A helical surface that mixes charged and nonpolar side chains poses a chemical problem: a binder must cover the greasy patches without stranding the charges beside them. Here that surface belonged to a lysozyme inhibitor LprI family protein from Roseibium, and the partner was a 73-residue minibinder. All structures and effects on binding described here came from computation, not experiment.

Target: MFKPQILALFCLSTAWALSAEAQDVRYSDQPLEACLQGATTAIEEQGCIGLASQACQDANDLGGTTVGMVACGGKEAEFWDRKLNEIYGSLVKKAEANDREMKEIGATVPLILPALRDMQRAWITYRDRTCDYEYSQWGGGTGGGPASVACQSRMTALQYIYLKHSWPFDN

Starting binder: NLDPDDLLYTSPVFPPKDFYDPDNDREVEASKVYDVEDGEYYYAYEDENGNTYIYDEDGNLQLEFDGPLEHSV

Predicted starting complex, target first:
């Protein structure tokens, strides 16, 4: 049985490291924005991952510590999460419009919107379990926090890049 | 008006929000969610019975419904 309370508890459980270790750092999205502006392929976009976190670590005295790495990495992960939400919201609107048009003309074709939603729901679970697995590999060591946040950043960025290039009907 | 199908759990890197909900007389620790329709952030709490409550940033209840907010993005 997959009670929603269990799922919500997993979300709250993963917040333990983020809430307890959050720090104020000098952080900017600019390294990511500049890198993405110059990138034209998915491979080039993947090369942007980690740039804002690294710049943040370089700009702060505590950047070489576990706490600083988590704080800086968290800020970059927030950037990728915003990008993902924006592109996913755009795709939802496109899928809704497409499915409505097919229904109006009497087409009996697979619906895009349910498939998009089901895929992203599965991806959220996969991301979080993957990052919990990578965290667990540290056996309670201090590298676990940075590894978990880096995992969240990487997984989210890769999903953003996938979704950005996934809609087949645009130029 | 919020629609549960449009609400997305955000990454756990976003800290949960703690507040008191006077309408339901409870302390809540709610997880950050994104509304794809209006582009704004909200906070989701699931009670012991599996019912879900959606609050705005100020802690005002905006939506409640039976059952979970599924992993919709």
């Amino acid at each position: 049985m997959f009670k929603p309370q269990i799922l919500a508890l997993f979300c709250l459980s993963t917040a333990w490291a983020l809430s307890a270790e959050a720090q104020d750092v000098r952080y900017s999205d600019q390294p990511l924005e500049a890198c993405l502006q110059g990138a034209t392929t998915a491979i080039e976009e993947q090369g942007c991952i980690g740039l804002a976190s690294q710049a943040c670590q370089d700009a702060n005295d505590l950047g070489g510590t576990t706490v600083g790495m988590v704080a800086c990495g968290g800020k970059e992960a927030e950037f990728w999460d915003r990008k993902l939400n924006e592109i996913y919201g755009s795709l939802v609107k496109k899928a809704e419009a497409n499915d409505r048009e097919m229904k109006e003309i009497g087409a009996t074709v697979p619906l895009i919107l349910p498939a998009l939603r089901d895929m992203q729901r599965a991806w959220i679970t996969y991301r979080d379990r993957t990052c919990d697995y990578e965290y667990s590999q540290w056996g309670g060591g201090t590298g676990g926090g940075p590894a978990s946040v880096a995992c969240q950043s990487r997984m989210t960025a890769l999903q953003y890049i996938y979704l950005k290039h996934s809609w087949p009907f645009d130029n | 008006n919020l629609d549960p199908d449009d609400l997305l759990y955000t990454s756990p890197v976003f800290p949960p929000k703690d507040f008191y909900d006077p309408d339901n007389d409870r302390e809540v620790e709610a997880s950050k969610v994104y509304d794809v329709e209006d582009g704004e952030y909200y906070y989701a709490y699931e009670d012991e019975n599996g019912n879900t409550y959606i609050y705005d940033e100020d802690g005002n209840l905006q939506l409640e419904f039976d059952g979970p907010l599924e992993h919709s993005v």

At the start, the binder's loop from S11 to F14 lay against target A77, E78, D81, D128 and Q152. Binder L8, Y34 and V36 covered target N85, Y88 and G89, while binder D6, E37 and E70 formed salt bridges with target R117, K93 and R121, respectively. Each round edited the working design, the best found so far.

## Round 1: S11G

S11G weakened predicted affinity for the target. This loop serine had hydrogen-bonded to target Q152 and rested against target D81, bonding to it through the backbone. With glycine, the binder could not be placed reliably. Losing the hydroxyl and loosening the backbone may both have mattered. Serine stayed.

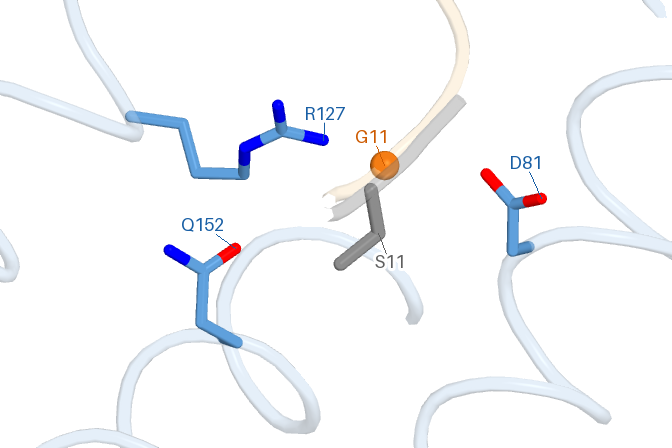
S11G is shown near target D81, R127 and Q152, with the old side chain gray, the new one orange and target residues blue. Here and below, any dashes link polar atoms that lie close in one sampled model; a bond that most other predictions lack is treated as absent in the text.

## Round 2: T10N and P12I

The complex bearing T10N and P12I was predicted to be far looser than with the working design. In the binder's loop, T10 had grazed target D81, N85 and R127, while P12 had sat against target D128 and Q152. No dependable binding arrangement emerged, and this round could not divide the blame. Both edits were dropped.

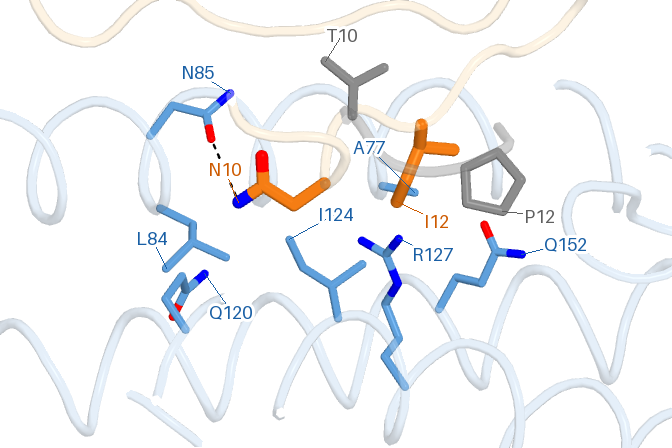
T10N and P12I are shown with target A77, L84, N85, Q120, I124, R127 and Q152.

## Round 3: P15Q and Y34L

According to the prediction, P15Q with Y34L made the binder much worse at holding the target. Binder P15 had no lasting contact, whereas Y34, on the third strand, had leaned on target N85. The variant's position was uncertain. Losing either proline's rigidity or tyrosine's broad ring could have been responsible, and neither edit was kept.

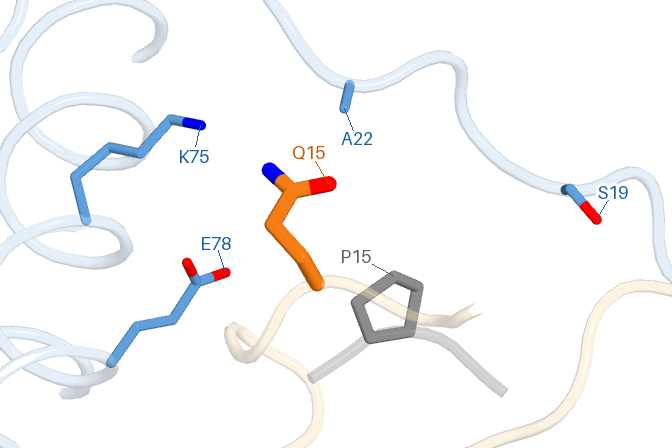
P15Q is shown with target S19, A22, K75 and E78.

## Round 4: T10N

For T10N alone, the computed verdict was much weaker binding, again without a trustworthy placement. This edit was therefore enough to produce a loss like that of round 2. Threonine's faint contacts with target D81, N85 and R127 did not explain so large an effect. The edit was discarded.

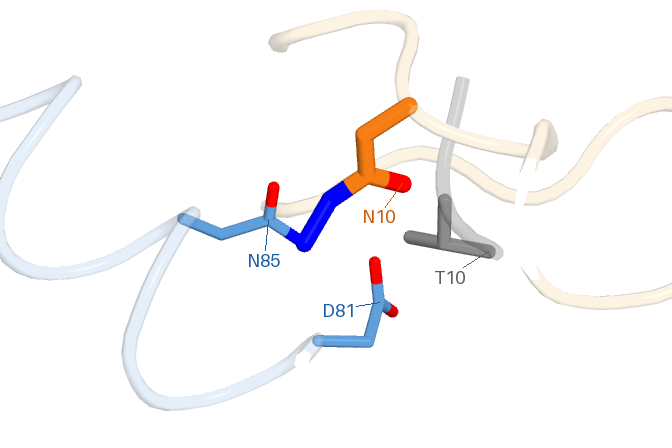
T10N is shown beside target D81 and N85.

## Round 5: S31A and E46A

S31A together with E46A lowered predicted affinity and left the binding arrangement unresolved. These residues, on the binder's third and fourth strands, had made no sustained contact with the target. An effect on the binder's own fold was possible, but the contacts offered no explanation. Both edits were set aside.

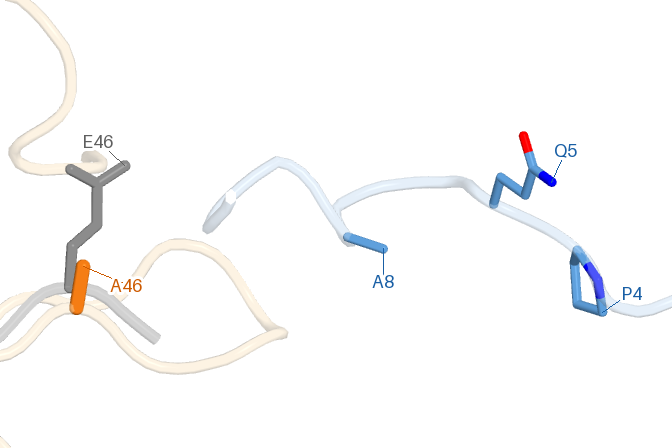
E46A is shown with target P4, Q5 and A8.

## Round 6: E29P and N49Q

With E29P and N49Q, the modelled complex was about as tight as before. Neither binder position, 29 on the third strand or 49 in a loop, engaged the target consistently before or after, which fitted the neutral result. The working design was unchanged.

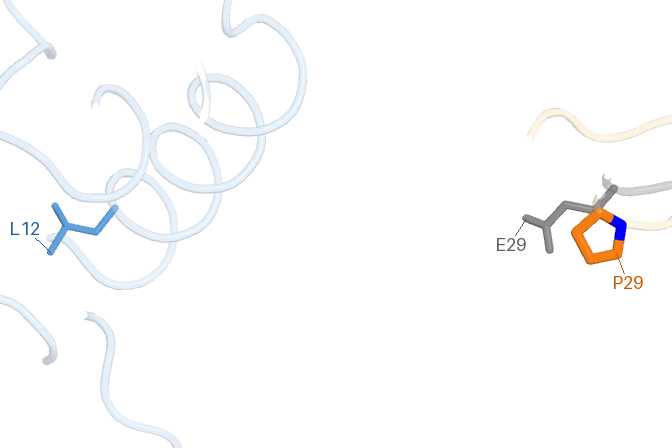
E29P is shown with target L12.

## Round 7: V13I

The prediction was that V13I made the binder far better at holding the target. In the binder's loop, valine had touched target A77, E78 and Q152; isoleucine kept Q152 and reached V149 instead of the others. The binder also shifted, bringing its F14 onto target A77 and its Y41 into a hydrogen bond with target D81. The extra carbon probably found a better nonpolar partner in V149, though the repositioning may have contributed. V13I entered the working design.

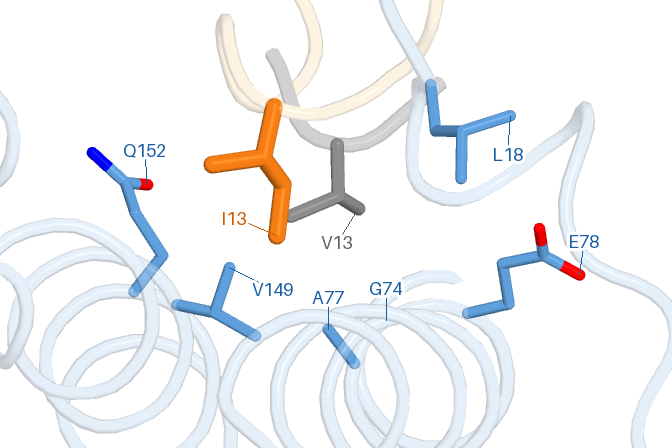
V13I is shown among target L18, G74, A77, E78, V149 and Q152.

## Round 8: T10F

T10F was computed to weaken binding sharply. Threonine now only brushed target D81 and R127, and with phenylalanine no credible placement was found. A bulky nonpolar ring may have been a poor match for these charged neighbours. The edit was not retained.

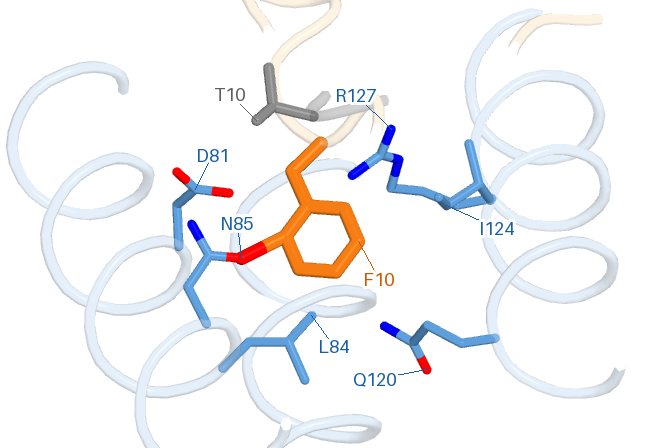
T10F is shown with target D81, L84, N85, Q120, I124 and R127.

## Round 9: P12A

P12A greatly reduced predicted affinity. Proline had fitted against target D128 and Q152, whereas the alanine variant could not be docked with any certainty. The ring plausibly supplied both contact surface and a fixed loop shape, which alanine would lack, as would the isoleucine of round 2. Proline remained.

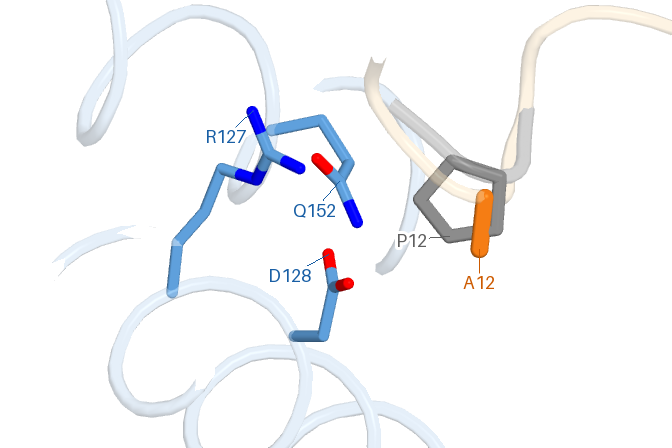
P12A is shown near target R127, D128 and Q152.

## Round 10: Y34W and E37K

The complex carrying Y34W and E37K was predicted to be tighter than with the working design. Tryptophan lay against target N85 as tyrosine had, but offered a larger aromatic face. Binder E37, in a loop, had by now lost its steady contact, and lysine there formed a salt bridge with target E96. Either change could have supplied the gain, and both were carried forward.

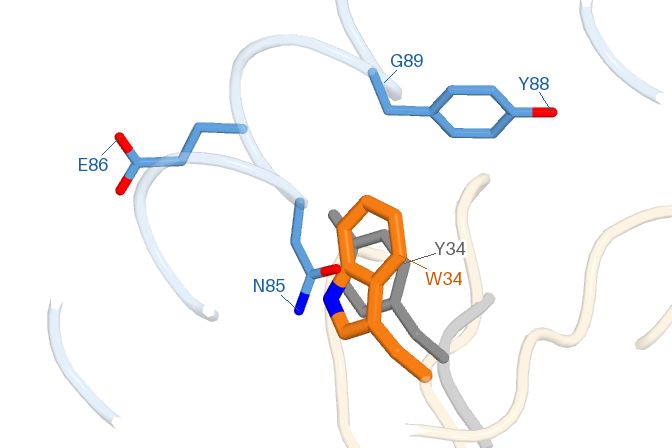
Y34W is shown with target N85, E86, Y88 and G89.

## Round 11: V73F

By the prediction, V73F left the binder about equally able to hold the target. The binder's last residue had lacked a regular partner, and phenylalanine reached target T125. A contact from a presumably mobile chain end may have been worth little. The edit was not adopted.

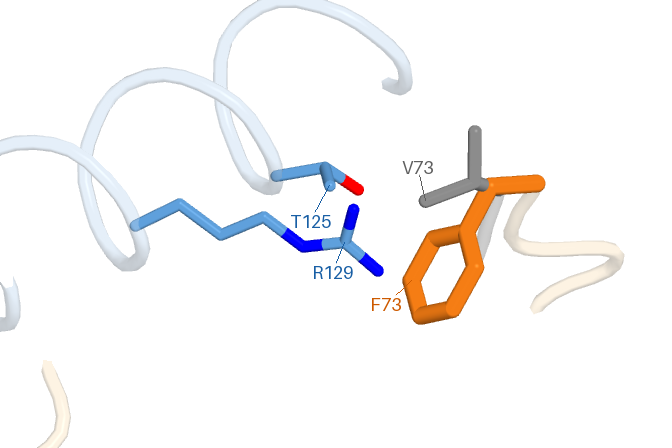
V73F is shown near target T125 and R129.

## Round 12: I13F and F14D

For I13F with F14D, the computed result was far weaker binding. Binder I13 had nestled against target V149 and Q152, and F14 had covered target A77, E78 and D81. The variant had no well-defined position. Phenylalanine may have crowded position 13, or aspartate may have been repelled by E78 and D81; the pair could not separate these causes. Both edits were dropped.

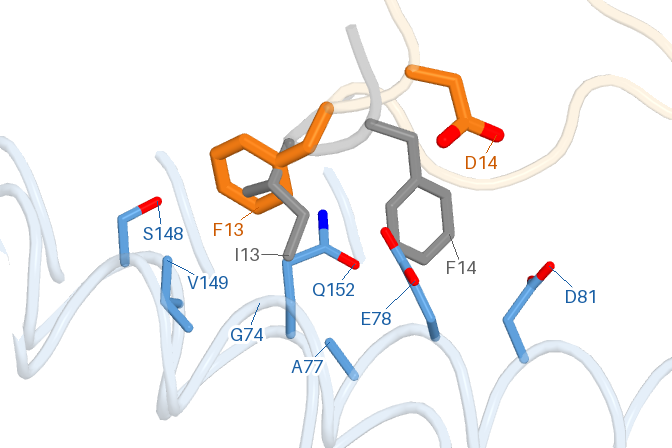
I13F and F14D are shown with target G74, A77, E78, D81, S148, V149 and Q152.

## Round 13: T10E

T10E improved predicted affinity. Where threonine had skimmed target D81 and R127, glutamate hydrogen-bonded to target N85. It also brought negative charge close to D81, and binder Y41 lost its hydrogen bond to that residue. The new bond may have outweighed these costs. Asparagine, tried on the starting design, is shorter, and phenylalanine has no polar group, so reach and polarity together might explain the difference. T10E joined the working design.

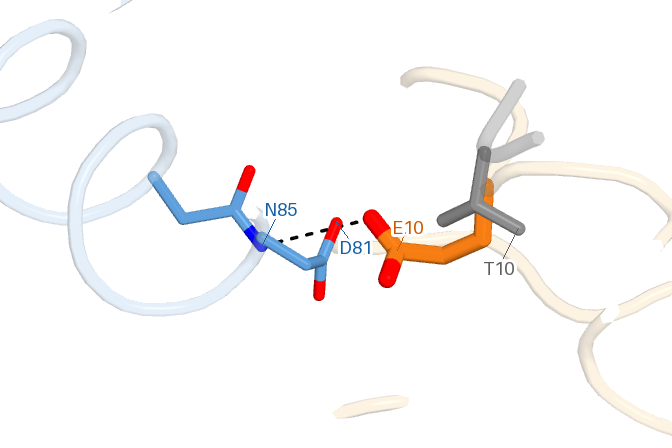
T10E is shown beside target D81 and N85.

## Round 14: N1D

With N1D, the complex was expected to be about as tight as before. The binder's first residue held no persistent contact in either form. Far along the chain, binder H71 settled against target R121, without evident benefit. The edit was left out.

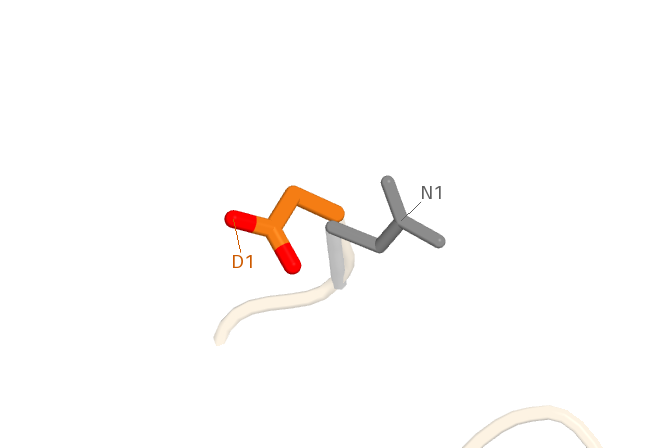
N1D is shown with no target residue close enough to be drawn.

## Round 15: L7Y

According to the prediction, L7Y made the binder much worse at holding the target, and its placement became unreliable. Leucine, on the first strand, had only grazed target R121, too little to explain the loss. The larger ring may have disturbed the binder's own packing. Leucine was kept.

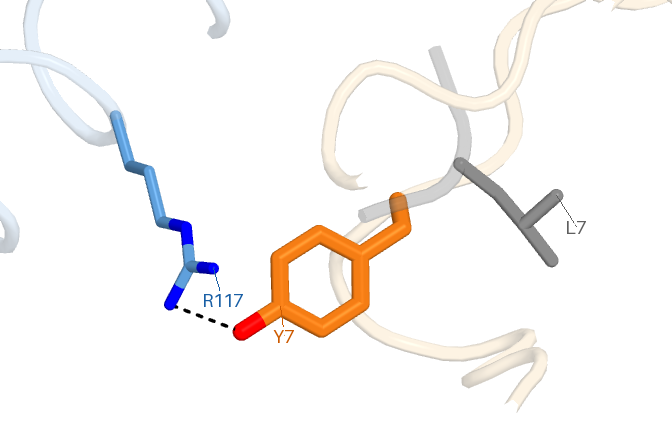
L7Y is shown near target R117.

## What the predictions favored

The best design came from round 13 and combined T10E, V13I, Y34W and E37K. It was predicted to bind far better than the start, with a confidently modelled interface.

Final binder: NLDPDDLLYESPIFPPKDFYDPDNDREVEASKVWDVKDGEYYYAYEDENGNTYIYDEDGNLQLEFDGPLEHSV

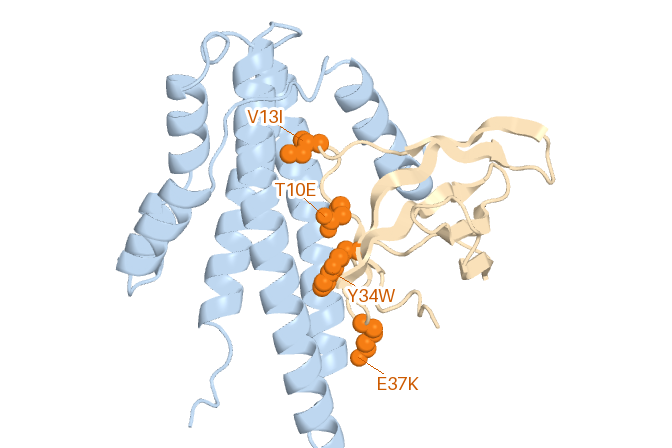
The final complex is shown with the target pale blue, the binder pale orange and side chains that differ from the start as orange spheres.

The predictions favored a closely fitted loop at binder positions 10 to 14. It offered glutamate to target N85, serine to Q152, proline to W16, D128 and Q152, isoleucine to V149, and phenylalanine to A77, E78 and D81. The first four of these choices were supported by single edits.

Beyond the loop, the favored design placed nonpolar L8 and V36 against target Y88 and aromatic W34 against target N85. Binder D6 and K37 paired with target R117 and E96, respectively, although K37 also lay near the like-charged R117. The backbone of binder P4 and D5 hydrogen-bonded to target R121. None of these contacts was tested alone.

The predictions argued against trimming binder S11 or P12, placing asparagine or phenylalanine at 10, or putting tyrosine at 7. With less certainty about the individual edits, they also disfavored an aromatic at 13 combined with an acid at 14, and the pairs P15Q with Y34L and S31A with E46A.